# Fitting a nanobody to gamma-glutamylcyclotransferase

How does a binder engage a surface that is both oily and charged? This site on a gamma-glutamylcyclotransferase from Pseudomonadota mixes leucines and tyrosines with acidic residues, across helices and nearby loops. Covering nonpolar groups is generally favorable, while covering polar ones costs them their water. All structures and binding effects here are computed predictions, not measurements.

Target sequence: MIPDTIFVYGTLRRDANSDMHQLLAKYAEFVDDATYQGKLYKVDYYPGAVPSDNPNDVVVQGEVYLLHQAEVALPLLDQYEEFGPEFPDPNEFIRKKQSVLLKNGRTVTAWVYIYNHPTEGLELIESANFIQQPL

Starting nanobody: QVQLVESGGGLVQAGGSLRLSCAASGFTSSVEYMHWYRQAPGKEREWVAAIQVTGGGTHYADSVKGRFTISRDNAKNTVYLQMNSLKPEDTAVYYCNVVEFTGARSFRWYWGQGTQVTVSS

Predicted complex (target, then binder):
């Protein structure tokens, strides 16, 4: 059985905000740093990633975690991201399985919260790394 | 003001039972899960069980499955942990925990003061 994993690239990362990260960390174990083939936009104080097929894009930097109890963790993370039918449609983020590349060279399938609103007018984070953004 | 108050801890012989309670007050909406955690001396705090407020789904750590039962009183904001077949390894301070969501990416952790459970051989 392959346990559920999640890739996080924003406010849930371990160096972004310790309180927000603890929501993830109480249900998950760090696996590795990872990258995602996408684009990273500044939405507000938080980023949003969208998929990209362009291999020349700077890959989105993030972290992969193993979820101890996905049936508990995912509903909590969905509440955090306001994903689901109880939230305004279209949801700002949607949770999808995506391929990510671990720093150790392995590709894994992980849950990712994909930004689901238009990106026109949003600032592209050129480094594709939320942690390295100036405050 | 949100408050969580645990009770029901104590000293019990191995194989015995205890029932913990967590009385919760001061919450608004957007509480999805109520949790029990425990912390043994010199160890990190570990998750034990969760109950989903909507629908009543229950979840357990592998170390307690089949021995512990989490439940909730629908008429009160009170969660219970029925602990049967207790082992010395269950000795810990048990904490009630709630995550209250106040909007997107906005939440607060609430912890009770803890209640000591001691299981003697």
């Amino acid at each position: 059985m392959i346990p559920d994993t999640i890739f996080v690239y924003g406010t849930l990362r371990r160096d972004a905000n310790s309180d927000m990260h603890q929501l993830l960390a109480k249900y998950a174990e760090f696996v590795d740093d990872a990258t995602y083939q996408g684009k990273l936009y500044k939405v507000d104080y938080y980023p949003g990633a969208v998929p990209s097929d362009n291999p020349n894009d700077v890959v989105v930097q993030g972290e992969v975690y193993l979820l101890h109890q996905a049936e508990v963790a995912l509903p909590l993370l969905d509440q955090y991201e306001e994903f689901g039918p109880e939230f305004p449609d279209p949801n700002e983020f949607i949770r999808k399985k995506q391929s990510v590349l671990l720093k150790n060279g392995r590709t894994v399938t992980a849950w990712v919260y994909i930004y689901n609103h238009p990106t026109e007018g949003l600032e592209l984070i050129e480094s594709a790394n939320f942690i390295q953004q100036p405050l | 003001q949100v408050q969580l108050v645990e009770s029901g801890g104590g000293l019990v012989q191995a194989g015995g039972s205890l029932r913990l309670s967590c009385a919760a007050s001061g919450f608004t909406s957007s509480v999805e899960y109520m949790h029990w955690y425990r912390q043994a001396p010199g160890k990190e705090r570990e998750w034990v069980a969760a109950i989903q407020v909507t629908g009543g789904g229950t979840h357990y750590a592998d170390s307690v499955k089949g021995r512990f039962t989490i439940s909730r009183d629908n008429a009160k904001n009170t969660v219970y942990l029925q602990m049967n077949s207790l082992k010395p390894e269950d000795t810990a301070v048990y904490y009630c925990n709630v995550v209250e969501f106040t909007g997107a990416r906005s939440f607060r952790w609430y912890w009770g003061q803890g209640t000591q459970v001691t299981v003697s051989s």

Residues are numbered sequentially along each chain, without an antibody numbering scheme. Each candidate makes one or two changes to the parent sequence, the best binder so far, and is compared with it.

## F101L+F107Y

Problem: Could F101L+F107Y boost the binder's predicted affinity for the target?

Solution: No, it likely reduces binding, and the parent sequence stays. In the parent's CDR3 loop, F101 lies against target L23, L76, Q79 and Y80, and F107 against target M20, L23 and Y80. The candidate removes one ring and makes the other more polar. It has no reliable modelled pose, and the two effects cannot be separated.

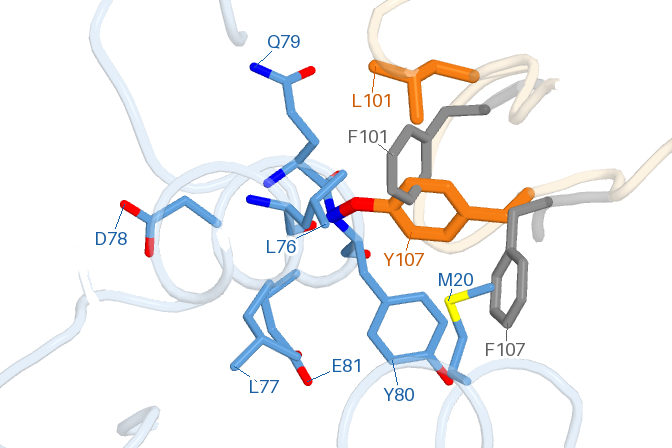
F101L+F107Y near target M20, L76, Q79 and Y80, with old side chains gray, new ones orange and target residues blue. Each close-up shows one of several predicted models, with close polar atoms joined by dashes; the discussion ignores those that don't recur across predictions.

## Y33F

Problem: Identify the impact of Y33F on predicted binding strength.

Solution: Predicted strength increases greatly, and Y33F enters the parent sequence. In CDR1, Y33 hydrogen-bonds to the backbone of target E71 and rests on target P75 and L76. Phenylalanine gives up that bond, keeps the packing and adds target V72, while binder W47 gains contact with target Y27. The hydroxyl's bond may not repay the cost of placing a polar group on this nonpolar patch.

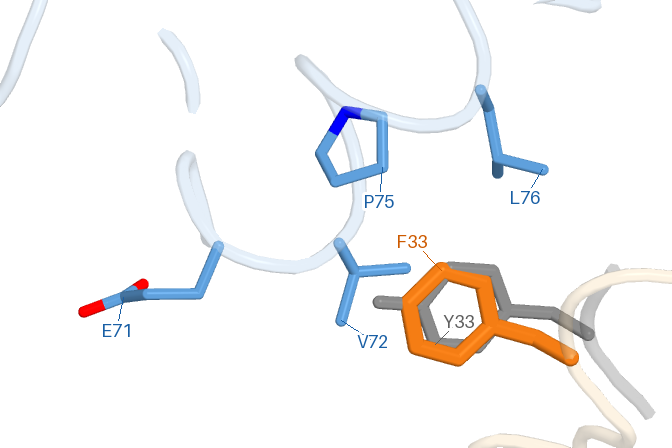
Y33F beside target E71, V72, P75 and L76.

## A104T+R105K

Problem: Is predicted binding diminished in the A104T+R105K candidate?

Solution: Yes, it is computed to be diminished, so neither change is kept. In CDR3, R105 forms salt bridges with target E81 and E92 and a hydrogen bond with target Y46. Lysine holds only the E81 bridge among these, though it adds packing on target Y45 and F93. T104 retains alanine's backbone bond to target E82 and adds bonds to Y45 and E82. Losing arginine's broad, branched charged group is a plausible cause, but threonine may contribute.

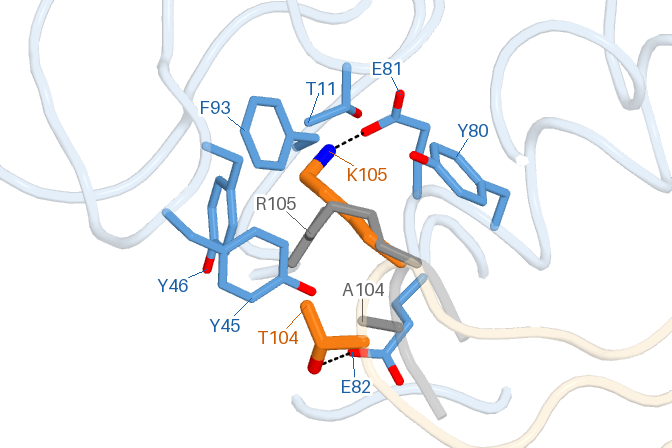
A104T+R105K among target Y45, Y46, E81, E82 and F93.

## G103A+W109Y

Problem: What happens to predicted binding when the binder carries G103A+W109Y?

Solution: It probably deteriorates sharply, and the parent sequence stands. CDR3 position 103 only grazes target E82 as either residue. W109 spreads over target Q22, L23 and K26, whereas the smaller tyrosine reaches only K26. Binder R105 also loses its bonds to target Y46 and the Y80 backbone. Both reduced coverage and a loop deprived of flexible glycine could matter.

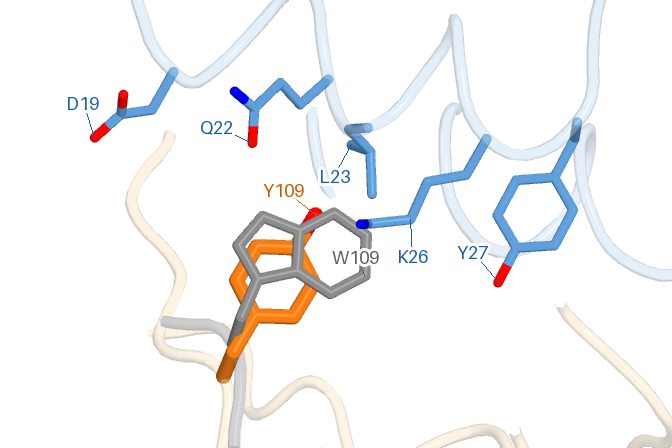
W109Y near target Q22, L23 and K26.

## W109Q

Problem: Is predicted binding preserved in the W109Q candidate?

Solution: No, it is predicted to fall steeply, and the change is dropped. No dependable pose emerges. Glutamine can donate a hydrogen bond as tryptophan can, but probably cannot replace the broad ring that covers target L23 and the carbon chains of target Q22 and K26.

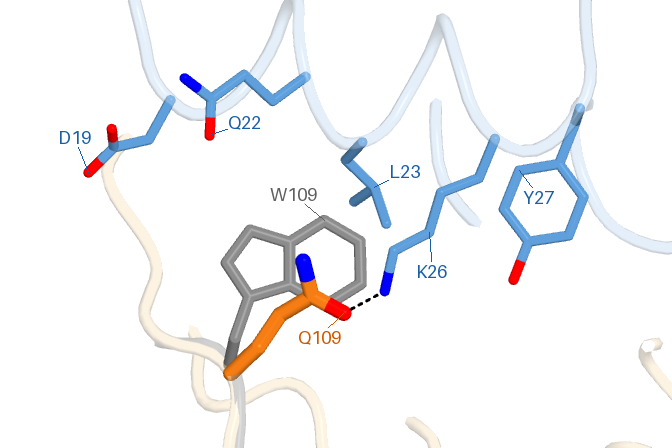
W109Q beside target Q22, L23 and K26.

## R105Y

Problem: Would the binder be expected to bind better or worse after R105Y?

Solution: Much worse, by the prediction, so arginine stays. The candidate cannot be placed on the target with confidence. Tyrosine might suit the rings of target Y46 and Y80, but has no positive charge for target E81 and E92, which may explain the loss.

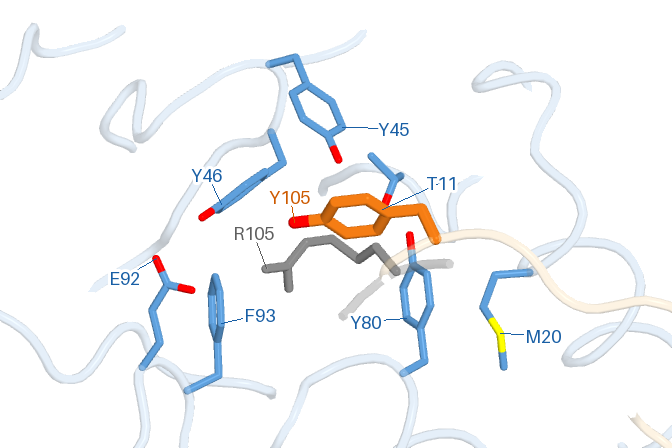
R105Y near target Y46, Y80, E92 and F93.

## F33A

Problem: Could F33A boost predicted affinity?

Solution: No, it likely reduces binding severely, and F33 remains. The ring covers target V72, P75 and L76, while alanine merely brushes L76. Farther away, binder R105 loses its bond to target Y46. Together with Y33F, this suggests that the position needs bulk as well as nonpolar character.

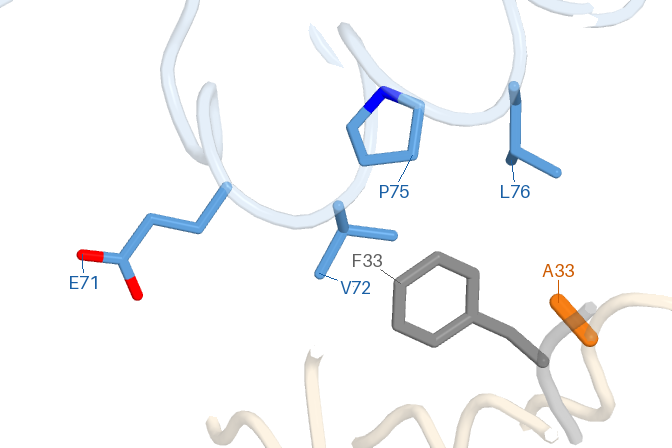
F33A facing target V72, P75 and L76.

## V99A

Problem: Identify the impact of V99A on predicted binding strength.

Solution: Predicted strength decreases greatly, leaving the parent sequence unchanged. V99, in CDR3, makes only marginal contact with target L23 in this parent, yet the alanine candidate has no trustworthy pose. So small a contact hardly explains the result. Valine may instead support the loop or its neighboring side chains.

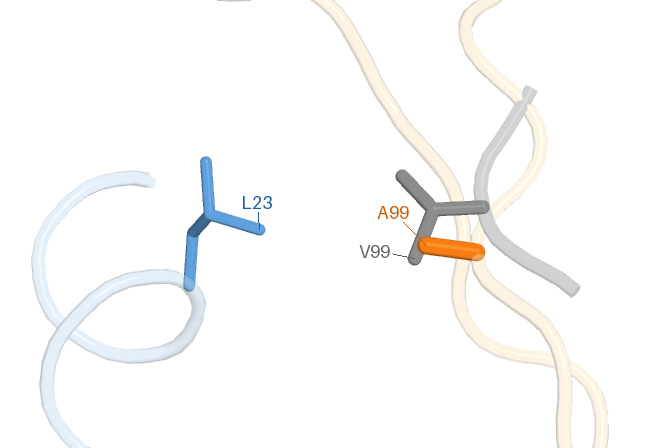
V99A next to target L23.

## R105H

Problem: Is predicted binding diminished in the R105H candidate?

Solution: Yes, modelled binding is diminished, and the change is discarded. Histidine keeps the backbone pairing with target Y80, packs on target Y45, Y46, Y80, E81 and F93, and hydrogen-bonds to Y45 and E81. However, both of arginine's salt bridges and its bond to Y46 disappear. Extra contacts from a mostly neutral ring apparently do not replace them.

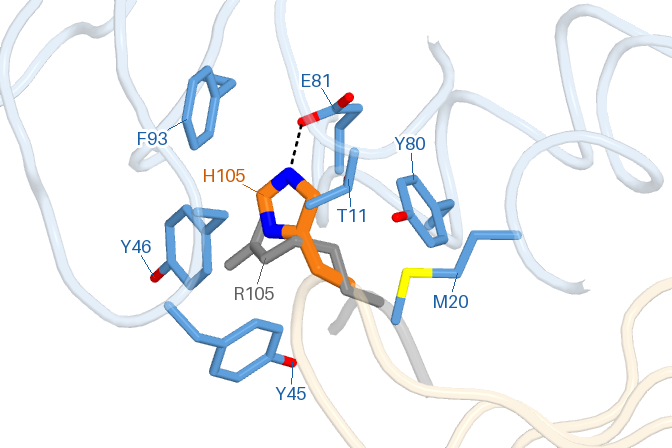
R105H among target Y45, Y46, Y80, E81 and F93.

## M34V

Problem: What happens to predicted binding when the binder carries M34V?

Solution: It probably improves, and M34V joins the parent sequence. Neither residue at this CDR1 position touches the target consistently. Elsewhere, the backbone of binder S30 gains a hydrogen bond to target Q79, and binder W109 gains one to target D19. Position 34 usually points into a nanobody's core, so valine may act indirectly by adjusting how the loops sit.

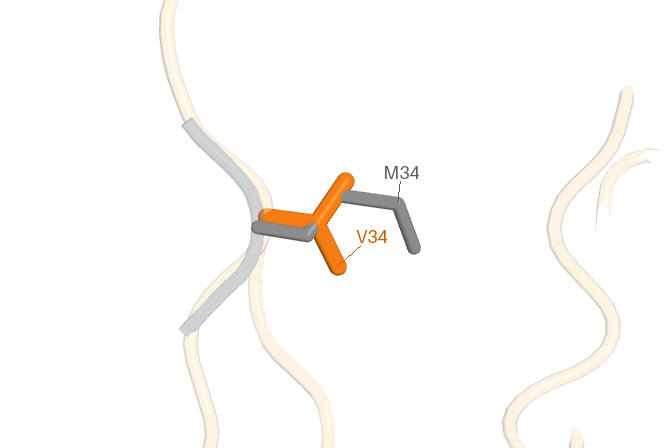
M34V, with no target residue close enough to draw.

## F107L

Problem: Is predicted binding preserved in the F107L candidate?

Solution: No, it is predicted to be reduced, so F107 is retained. Leucine still meets target L23 and Y80 but no longer reaches target M20. Binder W109 also shifts its hydrogen bond from the side chain of target D19 to its backbone. Being nonpolar seems insufficient here, perhaps because the longer, flat ring is needed to span all three partners.

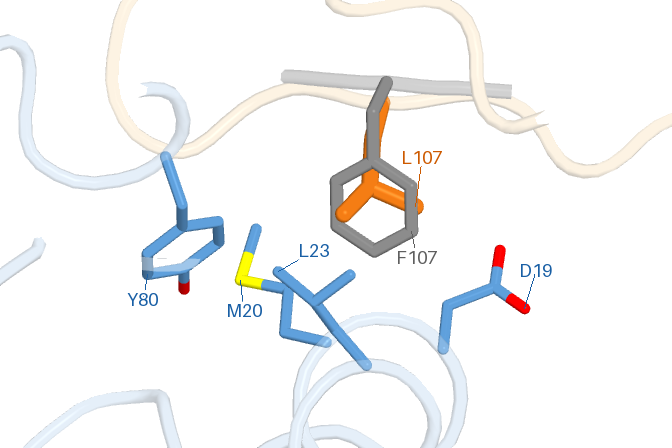
F107L beside target M20, L23 and Y80.

## E32L+V99I

Problem: Would the binder be expected to bind better or worse after E32L+V99I?

Solution: Better, according to the prediction, and both changes carry forward. In CDR1, E32 only skims target P75, L76 and Q79, whereas leucine settles onto P75 and L76. Position 99 moves its packing from target L23 to L76, and binder S30 loses its bond to Q79. Fuller nonpolar coverage around L76 plausibly explains the gain, though neither change can be credited alone.

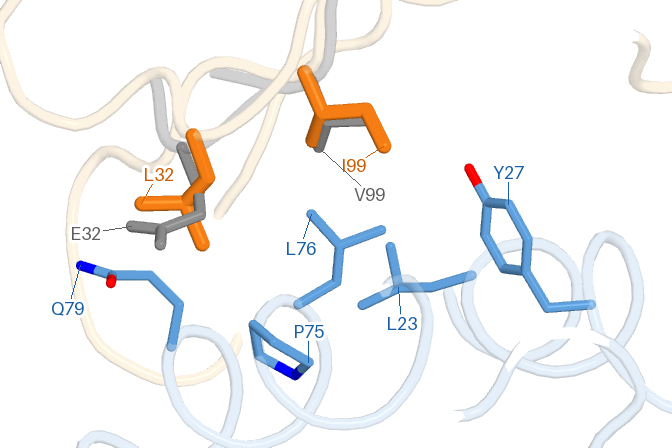
E32L+V99I near target L23, P75, L76 and Q79.

## L32Y

Problem: Could L32Y boost predicted affinity?

Solution: No, it likely reduces binding by a wide margin, and leucine stays. Tyrosine loses the packing on target P75 and L76 and finds no stable partner. The interface also shifts, with binder F33 leaving target V72 and joining binder V31 against target Q79. The long, hydroxyl-tipped ring may not fit where compact leucine does.

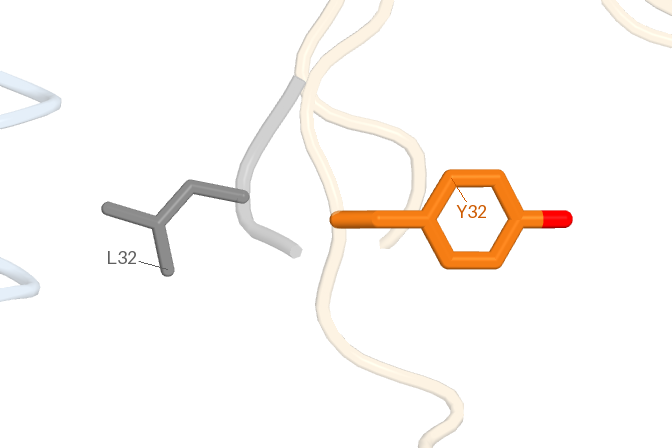
L32Y with the old binder laid onto the new pose and no target residue close enough to draw.

## G103S+W109F

Problem: Identify the impact of G103S+W109F on predicted binding strength.

Solution: Predicted strength decreases, and both changes are set aside. Serine, like glycine, scarcely meets target E82. F109 holds target Q22 and K26 but misses L23, which binder I99 now contacts. Binder R105 loses its backbone pairing with target Y80, as it does with G103A+W109Y. Again, the smaller ring, the loss of glycine or both could be responsible.

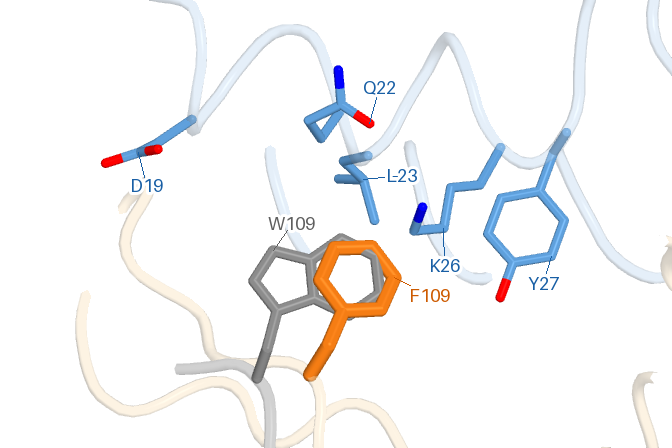
W109F beside target Q22, L23 and K26.

## R105Y+F107L

Problem: Is predicted binding diminished in the R105Y+F107L candidate?

Solution: Yes, the computed loss is large, and the parent sequence holds. Y105 lies against target Y46, Y80 and E81 and hydrogen-bonds to E81, but forms no salt bridges. L107 keeps only target L23, losing M20 and Y80. Each change is also unfavorable alone, and together they appear to weaken both the charged and the nonpolar contacts of CDR3.

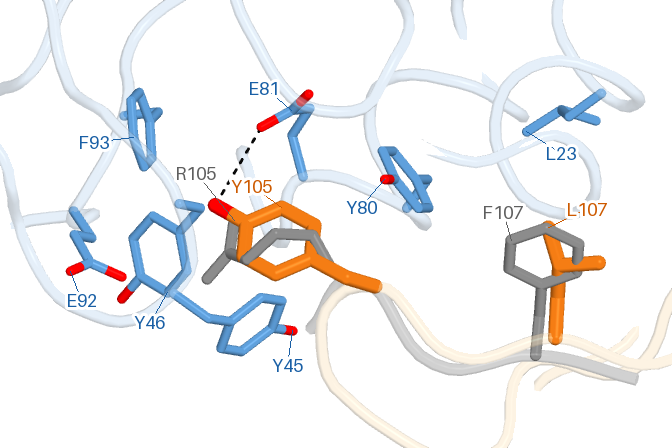
R105Y+F107L among target L23, Y46, Y80, E81 and E92.

## G103E+F107S

Problem: What happens to predicted binding when the binder carries G103E+F107S?

Solution: It probably deteriorates a great deal, so neither change survives. Serine gives up the ring's packing on target M20, L23 and Y80, and only grazes D19 and M20. E103 loses glycine's faint contact with target E82, and binder A104 loses its backbone bond there. An uncovered nonpolar patch and repulsion between glutamates are both plausible causes.

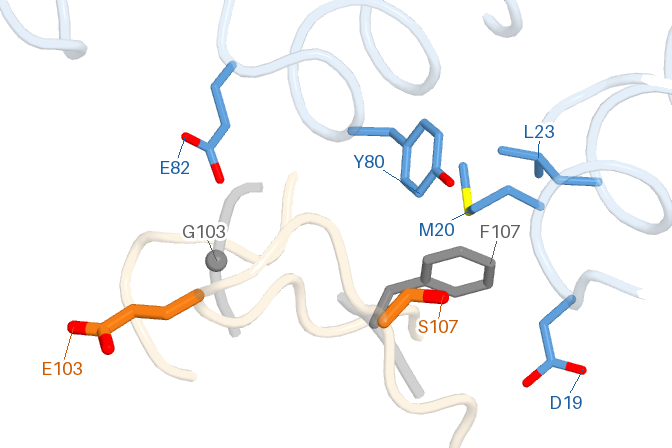
G103E+F107S near target M20, L23, Y80 and E82.

## G55S+W109D

Problem: Is predicted binding preserved in the G55S+W109D candidate?

Solution: No, it is expected to be reduced, and the pair is not adopted. Position 55, in CDR2, has no lasting target contact before or after. Aspartate trades tryptophan's packing on target Q22, L23 and K26 for a salt bridge with K26, and binder F101 loses contact with L23. The charge pair seems not to repay the lost coverage, although serine's role is unresolved.

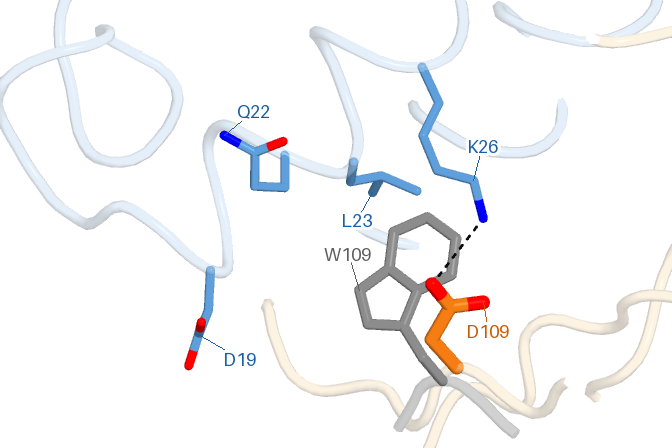
W109D beside target Q22, L23 and K26.

## F107Y

Problem: Would the binder be expected to bind better or worse after F107Y?

Solution: Apparently worse in the prediction, so phenylalanine remains. Tyrosine keeps the packing on target M20, L23 and Y80 and adds hydrogen bonds to the backbone of target D19, M20 and L23. However, binder W109 loses its packing on target Q22 and L23, and binder Y37 on target K26. The hydroxyl may win its bonds at the cost of shedding water and displacing neighbors.

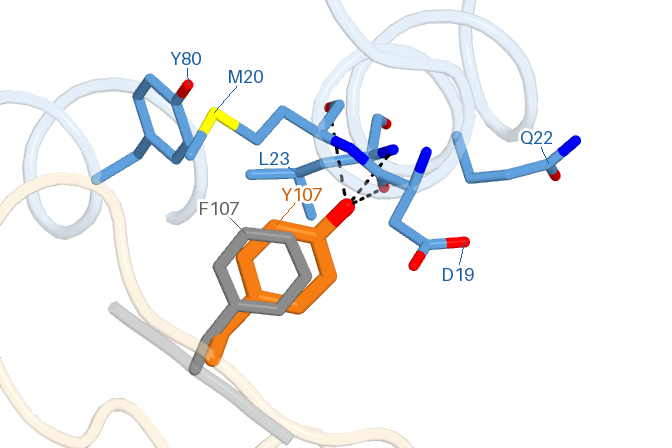
F107Y among target D19, M20, Q22, L23 and Y80.

## What this target wants from a binder

The best design carries E32L+Y33F+M34V+V99I. It is predicted to bind far better than the starting nanobody, with a confidently modelled interface.

Final sequence: QVQLVESGGGLVQAGGSLRLSCAASGFTSSVLFVHWYRQAPGKEREWVAAIQVTGGGTHYADSVKGRFTISRDNAKNTVYLQMNSLKPEDTAVYYCNVIEFTGARSFRWYWGQGTQVTVSS

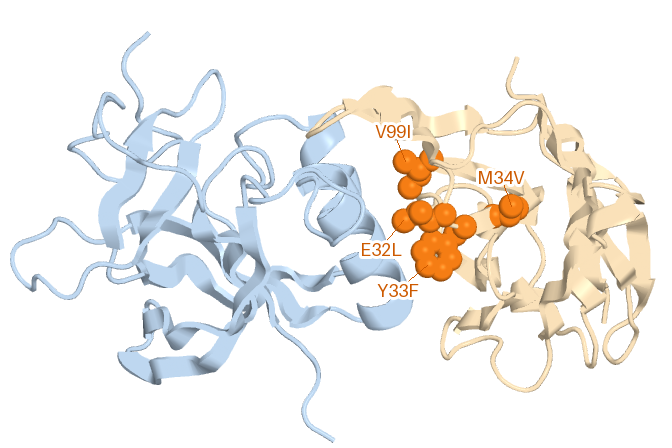
The whole final complex, with the target pale blue, the binder pale orange and the side chains that differ from the start as orange spheres.

The predictions favor close nonpolar coverage of target V72, P75 and L76. Binder position 33 does best with phenylalanine, supported by the pairing of L32 and I99, while V34 appears to help indirectly. Around target L23 they favor large aromatic side chains: F107 reaching M20 and Y80, and W109 covering Q22 and K26. Binder F101 links the two patches, though it is never changed alone.

At the acidic loop region, the predictions favor binder R105, which bridges target E81 and E92 and bonds to Y46, alongside the backbone bond from binder A104 to target E82. Binder H35, Y37, W47 and H59 complete the interface around target K26, Y27, Q69, E71 and V72, but their alternatives are untested.

The predictions discourage hydroxyl-bearing rings at binder positions 32, 33 and 107, smaller side chains at 33, 99, 107 and 109, and loss of arginine at 105. Keeping G103 is prudent, although its replacements always accompany another change. On this site, added hydrogen bonds are not expected to make up for lost nonpolar packing or arginine's salt bridges.